# Shaping a minibinder against a DinB-like protein

We begin with a minibinder of 68 residues, whose three helices lie against a mostly helical surface. That surface belongs to our target, a DinB-like domain-containing protein from Candidatus Thorarchaeota.

Here is the target: MFEVMTAALKNSINGQHIHVDPIAALQNLTYEMASEIPGNGEHSCWHILYHIVFWQDLMLEALRGKEDVSWPKNNEPSWPNELPQDNKKWDELVQRFKLGIEEAYQSTENIESLEDLPSWPKVPVFRALMVLGQHNAYHIGEIVATRQALGFWPPSPDHKTF

And here is the starting design: SDFFGNLSPLQLYMYVSFASQLLDAYVEIVKEVGDEDSEEVKEFRDFLLDQLDDFIDDLFDDFFGDLN

Computed backbone of the complex, before any changes:
Amino acid sequence: MFEVMTAALKNSINGQHIHVDPIAALQNLTYEMASEIPGNGEHSCWHILYHIVFWQDLMLEALRGKEDVSWPKNNEPSWPNELPQDNKKWDELVQRFKLGIEEAYQSTENIESLEDLPSWPKVPVFRALMVLGQHNAYHIGEIVATRQALGFWPPSPDHKTF
Amino acid sequence: SDFFGNLSPLQLYMYVSFASQLLDAYVEIVKEVGDEDSEEVKEFRDFLLDQLDDFIDDLFDDFFGDLN
Repeated sequence: MFEVMTAALKNSINGQHIHVDPIAALQNLTYEMASEIPGNGEHSCWHILYHIVFWQDLMLEALRGKEDVSWPKNNEPSWPNELPQDNKKWDELVQRFKLGIEEAYQSTENIESLEDLPSWPKVPVFRALMVLGQHNAYHIGEIVATRQALGFWPPSPDHKTF
Repeated sequence: SDFFGNLSPLQLYMYVSFASQLLDAYVEIVKEVGDEDSEEVKEFRDFLLDQLDDFIDDLFDDFFGDLN
């Protein structure tokens, strides 16, 4: 039963057969490029990836069974007020994203319960993983569109969508 | 407007994607078992329908509005 769901969850997280690989979508971005806001936009790739990782980190805390996840009162903390000052700040955010995806991907292999997560009422592990994958995919689509608007897409001459 | 008119673009995307993933899981279990009318497939189908109903309730929660 859970095995058929595992493949769908993995594809949602890594984009296989569905959407761009979320990690590949970030290829060849410097912190300067990631700080640029397209002329009709409100958010740079930095803002969007920060927003992704903010929610990903909280969802992963819940997936680990933490009993007191500090869910924010609204989405305002998920949208940063500051830009990265150097590639170190950008690379740290990208690394948190990559590690979080790997953890979510591994979590798909150990779905054994339909019980709600302790700090995410009415949401069992498999639904939390679906929400994580879907939220990431949606906002990765925004990153691709932002790169296109700024002339930074494709990330390389041999890029493949999936 | 209708039921889906109250959802943000993100929430609508999440609903459609969730339903599509559950349908894919259903198709795969039918292929694996080879009999859509078996008790195993019917029980799994009923489980998936319950999950879809629960997810719809989640979409109207303030949390899912904050994911924007």

The binder's first helix runs from target Tyr138, past Gln134, to Val4. Its second helix meets target Met1, Phe126 and Arg127, and its third settles around target Trp55 and His135. Every structure and binding verdict here is predicted from a modeled interface, not measured. We'll call the best design so far the template, and make each new swap on it.

## Contacts across the three helices

The first design changes phenylalanine 18 to tyrosine and asparagine 68 to histidine. Phe18 rests against target Phe126, Arg127 and Met130, while Asn68 makes backbone hydrogen bonds with target Asn75 and Trp79. Under these swaps, the interface is predicted to become weaker. The variant cannot be placed reliably on the target. A hydroxyl may be unwelcome in the largely greasy surroundings of position 18, but either swap could be responsible.

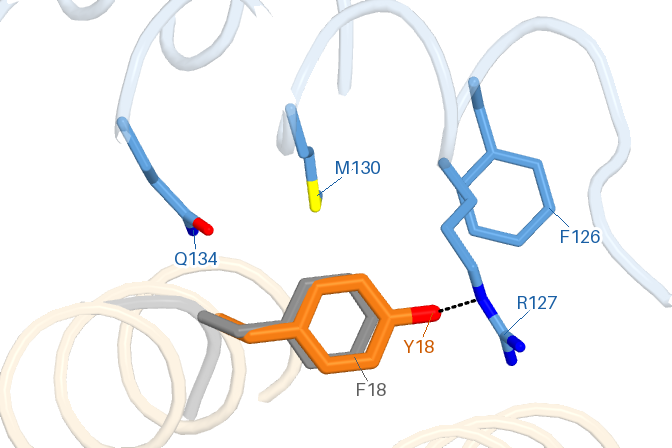
Phenylalanine 18 to tyrosine, with the old side chain in gray, the new one in orange, and target Phe126, Arg127, Met130 and Gln134 in blue. Only one of the repeated predictions is pictured each time, with dashes for its possible hydrogen bonds; the text counts only contacts that most of the models share.

Now take phenylalanine 64 to glutamine, in the third helix, where the ring lies against target Val131. What this swap produces is weaker predicted binding. There is no dependable structure to inspect, but a polar amide is probably a poor substitute for a ring covering a valine.

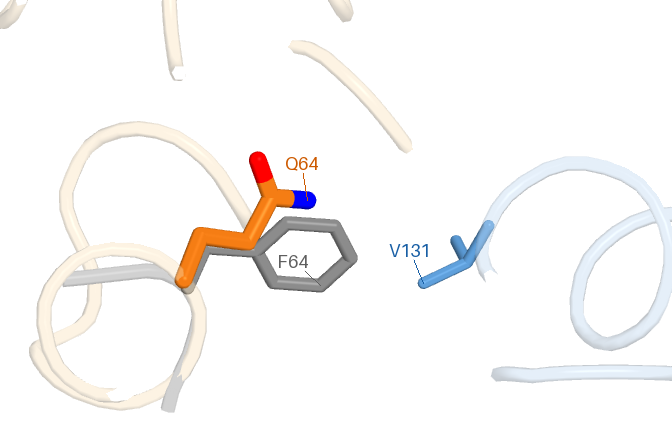
Phenylalanine 64 to glutamine, beside target Val131.

In the first helix, we have isoleucine 29 to asparagine. The isoleucine only grazes target Val4. This variant is expected to be a weaker binder than the template, and its placement is uncertain. So light a contact hardly explains that. Perhaps the isoleucine supports the binder's own fold, which asparagine, polar and a poor helix former, would do less well.

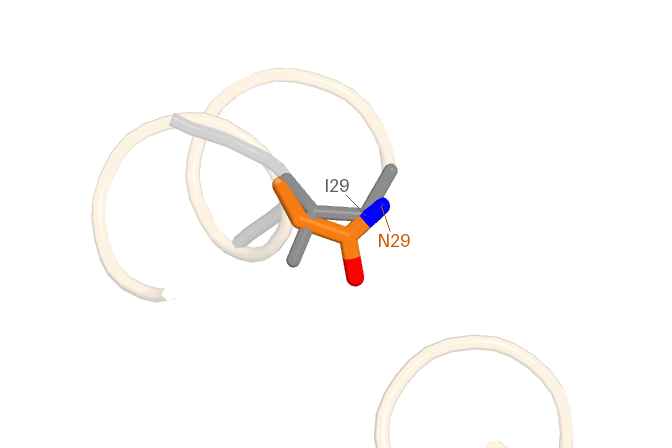
Isoleucine 29 to asparagine, overlaid on the template's pose, with no target residue near enough to draw.

Next comes glutamine 21 to serine. This first-helix glutamine hydrogen-bonds to target Ser12 and Gln134 and leans on Met130. Under this swap, the modeled interface becomes neither stronger nor weaker. The short serine merely brushes target Ala8 and Met130, so those hydrogen bonds may be worth little more than bonds to water. The template keeps its glutamine.

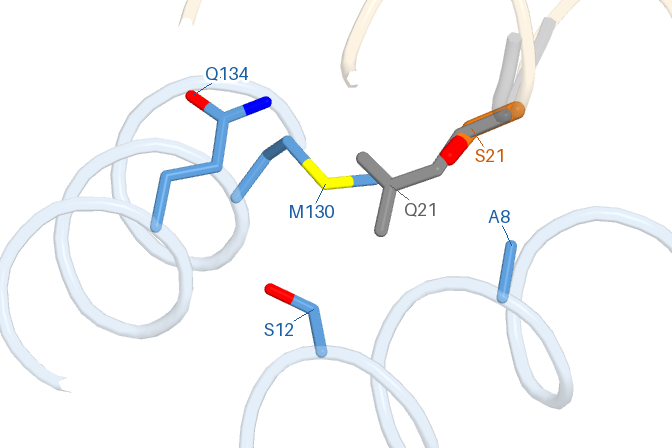
Glutamine 21 to serine, among target Ala8, Ser12, Met130 and Gln134.

The next design pairs tyrosine 13 to tryptophan with phenylalanine 47 to tyrosine. Tyr13 sits against target Gln134 and Tyr138, and Phe47, in the second helix, against target Met1, Leu114 and Phe126. What the pair produces is essentially unaltered binding in the prediction, so neither swap stays.

Trp13 keeps target Tyr138 and hydrogen-bonds to the backbone of Gln134. Tyr47 loses target Met1, while binder Phe44 picks up target Met5. A gain and a loss may cancel, or both swaps may be neutral.

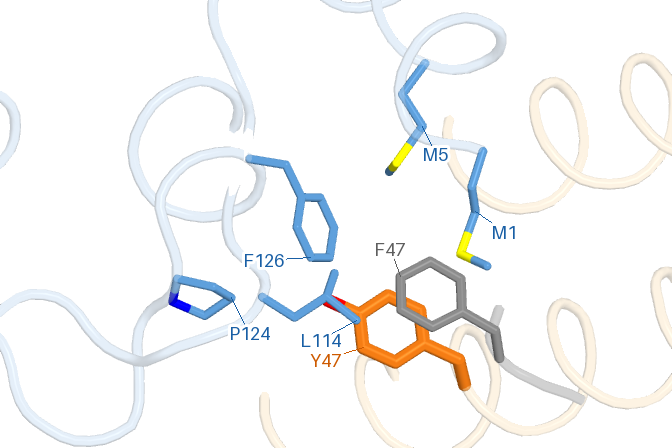
Phenylalanine 47 to tyrosine, with target Met1, Met5, Leu114, Pro124 and Phe126.

## Around target Arg127 and Trp55

Consider aspartate 54 to tyrosine together with aspartate 66 to phenylalanine. Asp54, in the second helix, forms a salt bridge with target Arg127. Asp66, in the third, touches target Trp55, Asn74 and Asn75. This variant is predicted to be a stronger binder than the template, and it takes over that role.

Tyr54 now lies against target Arg127, and Phe66 against target Trp55, Lys73 and Asn74. Elsewhere, binder Leu10 gains target His135, while contacts with target Met1, Val4 and Ser12 loosen. A ring plausibly suits the target's tryptophan better than a carboxylate does, though we can't divide the credit between the swaps.

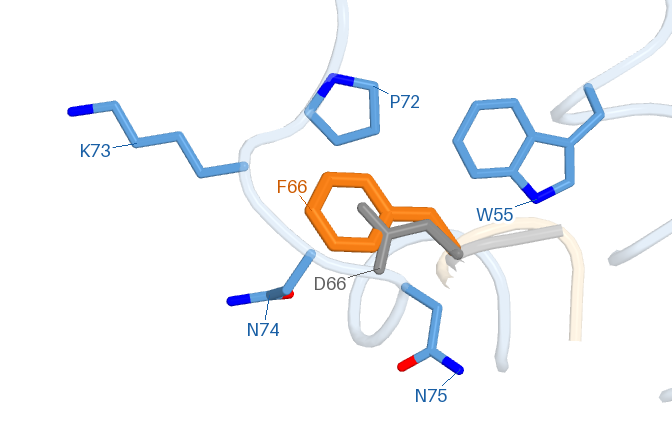
Aspartate 66 to phenylalanine, with target Trp55, Pro72, Lys73, Asn74 and Asn75.

One residue along, we have leucine 67 to methionine. The leucine nestles against target Trp55, Met59 and His135, with backbone hydrogen bonds to His51 and His135. Under this swap, the interface is predicted to become far weaker, and no trustworthy bound arrangement emerges. Both residues are hydrophobic, so the longer, more flexible chain may be the difficulty.

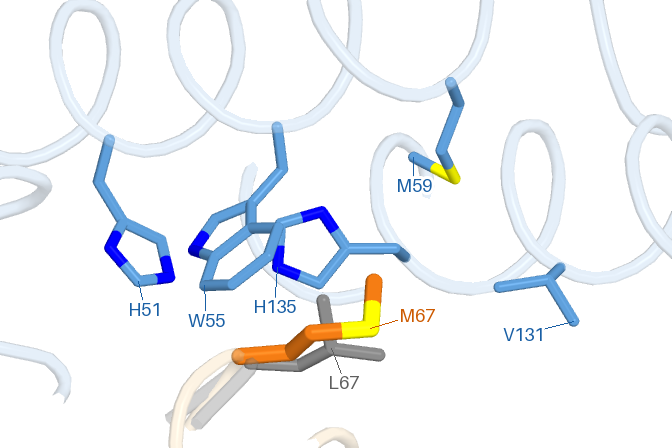
Leucine 67 to methionine, among target His51, Trp55, Met59, Val131 and His135.

What about leucine 67 to phenylalanine, starting from those same contacts? What this produces is weaker computed binding. Again the placement is unresolved, but the two results suggest that this site prefers the compact, branched shape of leucine. Leu67 stays.

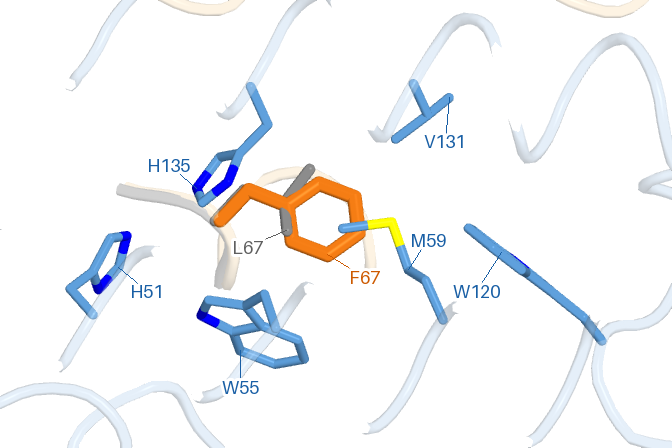
Leucine 67 to phenylalanine, among target His51, Trp55, Met59, Trp120, Val131 and His135.

## Along the first helix

We move to leucine 10 to phenylalanine, where the leucine touches target His135 and Tyr138. The phenylalanine variant is modeled as a stronger binder than the template, and we carry it forward.

The ring keeps both partners, and probably offers these aromatic neighbors a broader face. Binder Met14 gains a backbone hydrogen bond with target Gln134, and binder Leu22 and Phe44 meet target Met130 and Val4, respectively. Meanwhile, binder Asn68 gives up its backbone hydrogen bonds.

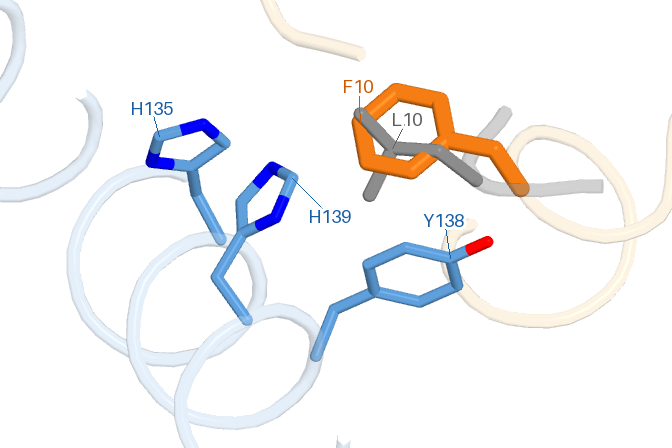
Leucine 10 to phenylalanine, beside target His135, Tyr138 and His139.

A turn further on is tyrosine 13 to histidine. The tyrosine still rests on target Gln134 and Tyr138. Under this swap, the interface is expected to become stronger, and His13 joins the template.

The histidine stays against target Tyr138 and hydrogen-bonds to the backbone of Gln134. Binder Met14 trades its hydrogen bond for contact with target His135, and binder Tyr54 slips off target Arg127. Remember that tryptophan makes the same kind of bond with no predicted gain, although alongside another swap. The smaller ring may therefore matter as well as the bond.

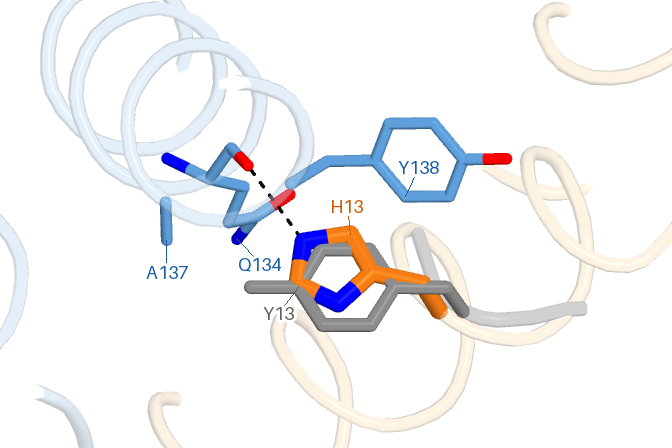
Tyrosine 13 to histidine, with target Gln134, Ala137 and Tyr138.

Now for isoleucine 29 to leucine. In this template, the isoleucine sits against target Val4. What the swap produces is much the same predicted binding. Leucine also touches that valine, while binder Met14 loses target His135. The two isomers seem to do a similar job here, and Ile29 remains.

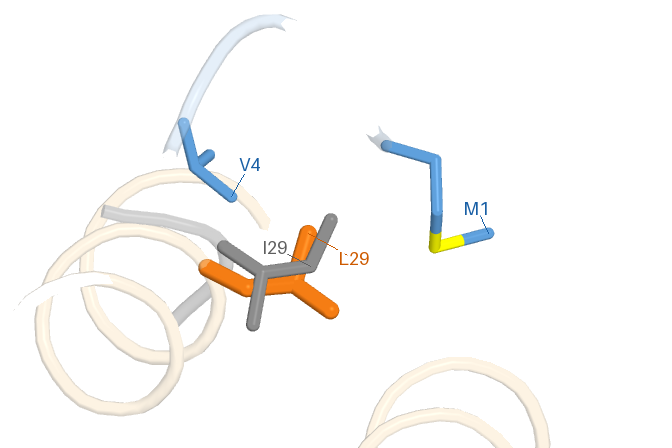
Isoleucine 29 to leucine, near target Met1 and Val4.

## The second helix and the tail

This design combines leucine 49 to isoleucine with leucine 67 to methionine. Leu49 has no lasting contact with the target. Leu67 touches target Trp55 and Met59, and now makes backbone hydrogen bonds to His51, His135 and His139. The variant is computed to be a weaker binder than the template.

Ile49 likewise makes no steady contact. Met67 keeps the leucine's partners and adds packing against target Val131 and His135, so the contacts don't explain the loss. The earlier methionine result points toward position 67, but a cost at position 49 is also possible.

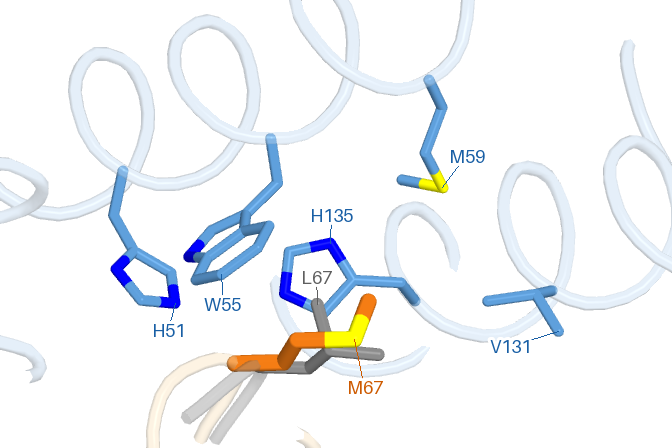
Leucine 67 to methionine, with target His51, Trp55, Met59, Val131 and His135 around it.

Another pair is phenylalanine 55 to isoleucine and asparagine 68 to serine. Phe55 just skims target Val131 and Gln134, and Asn68 now only brushes target His51, Trp79, Tyr138 and His139. Under these swaps, the modeled interface becomes stronger, and both enter the template.

The new contacts are faint too: Ile55 with target Met130, and Ser68 with target His51, Trp79 and His139. But binder Ser17 gains a hydrogen bond to target Gln134, and binder Phe18 shifts from target Arg127 to Val131 and Gln134. One or both smaller side chains may let the first helix settle more closely.

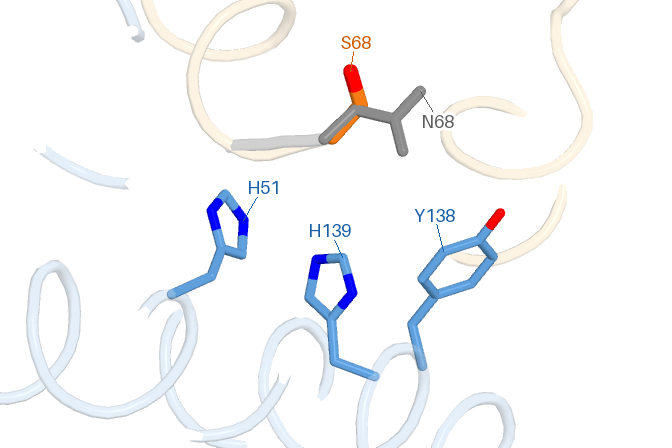
Asparagine 68 to serine, near target His51, Tyr138 and His139.

## Target Val4 and the periphery

On this template, we return to isoleucine 29 to leucine, with the isoleucine still against target Val4. What the swap produces this time is weaker predicted binding, so it is dropped.

Leu29 touches target Met1 and Val4. Binder Ala25 also reaches that valine, binder Gln21 hydrogen-bonds to target Ser12, and binder Asp58 forms a salt bridge with target Arg127. These gains don't account for the result. Apparently, a swap tolerated in one background can carry a cost in another.

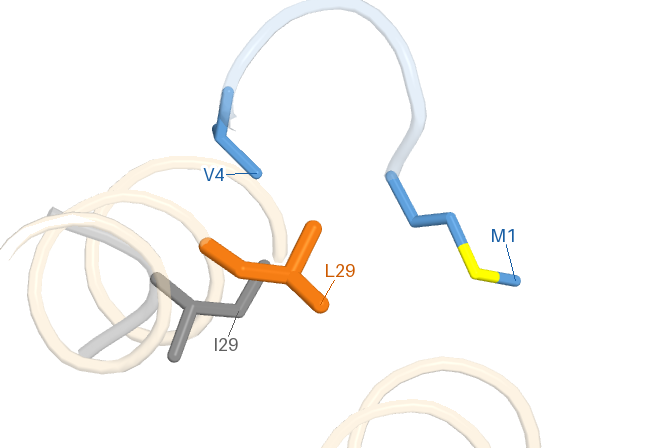
Isoleucine 29 to leucine, alongside target Met1 and Val4.

Close by is glutamate 32 to glutamine, at a first-helix position that scarcely reaches target Val4. This variant is predicted to bind about as well as the template, which stays as it is. Gln32 makes the same glancing contact, and binder Ala25 meets the valine too. The charge here seems to matter little.

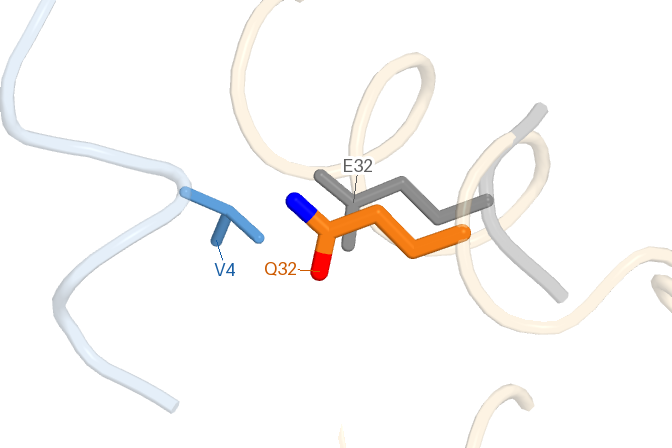
Glutamate 32 to glutamine, near target Val4.

Then we have aspartate 50 to lysine, in the second helix, where the aspartate has no regular partner on the target. Under this swap, the interface is expected to become weaker, so Asp50 stays. The lysine finds no partner either, although binder Gln21 gains a hydrogen bond to target Ser12. The contacts offer no explanation, but reversing the charge might disturb longer-range electrostatics.

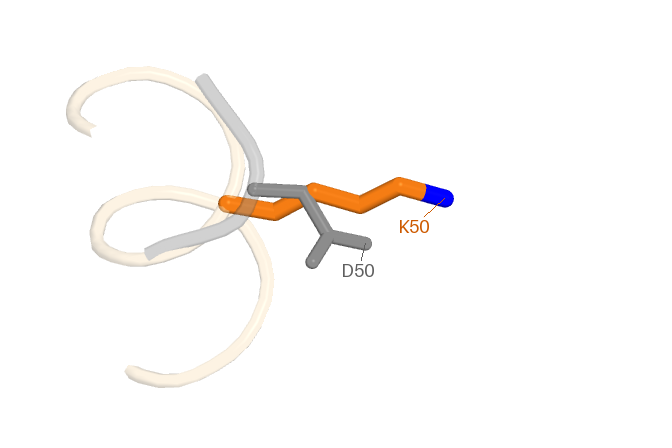
Aspartate 50 to lysine, with no target residue close enough to show.

## What this target wants

The best design overall is the template that emerges from the swaps at positions 55 and 68. It carries Phe10, His13, Tyr54, Ile55, Phe66 and Ser68, and is predicted to bind far more strongly than the starting design, with a confidently modeled interface.

Here is its sequence: SDFFGNLSPFQLHMYVSFASQLLDAYVEIVKEVGDEDSEEVKEFRDFLLDQLDYIIDDLFDDFFGFLS

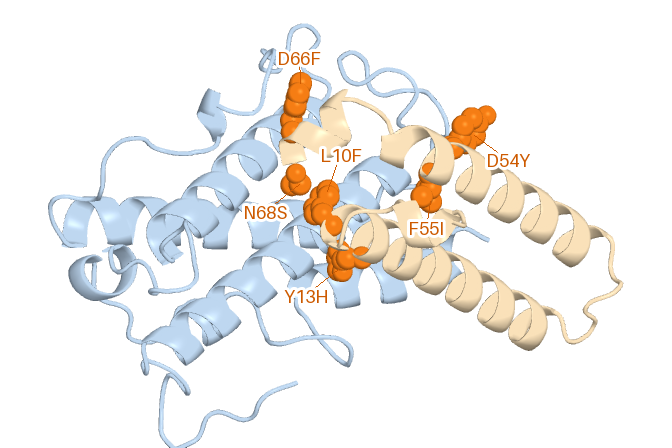
The whole final complex, with the target in pale blue, the binder in pale orange, and side chains that differ from the start as orange spheres.

Along the binder's first helix, the predictions favor an aromatic ring at position 10 against target His135 and Tyr138, and a compact hydrogen-bonding ring at 13 by the backbone of target Gln134. Hydrophobic Met14, Phe18 and Leu22 cover the patch around target Met130 and Val131, while polar Ser17 and Gln21 bond to target Gln134.

In the second helix, Phe44 and Phe47 cover the target's greasy amino-terminal region and its Leu114 and Phe126, and binder Gln51 and Tyr54 meet target Arg127. In the third, Phe63, Phe66 and Leu67 gather around target Trp55, with the leucine's backbone bonding to the nearby target histidines. Aromatics at 54 and 66 are favored as a pair, as are smaller residues at 55 and 68.

The predictions argue against polar amides at binder positions 29 and 64, leucine at 29 in the final background, lysine at 50, and tyrosine at 18 combined with histidine at 68. At position 67, they favor keeping leucine over either methionine or phenylalanine, which suggests that this site asks for a particular shape as well as a hydrophobic side chain.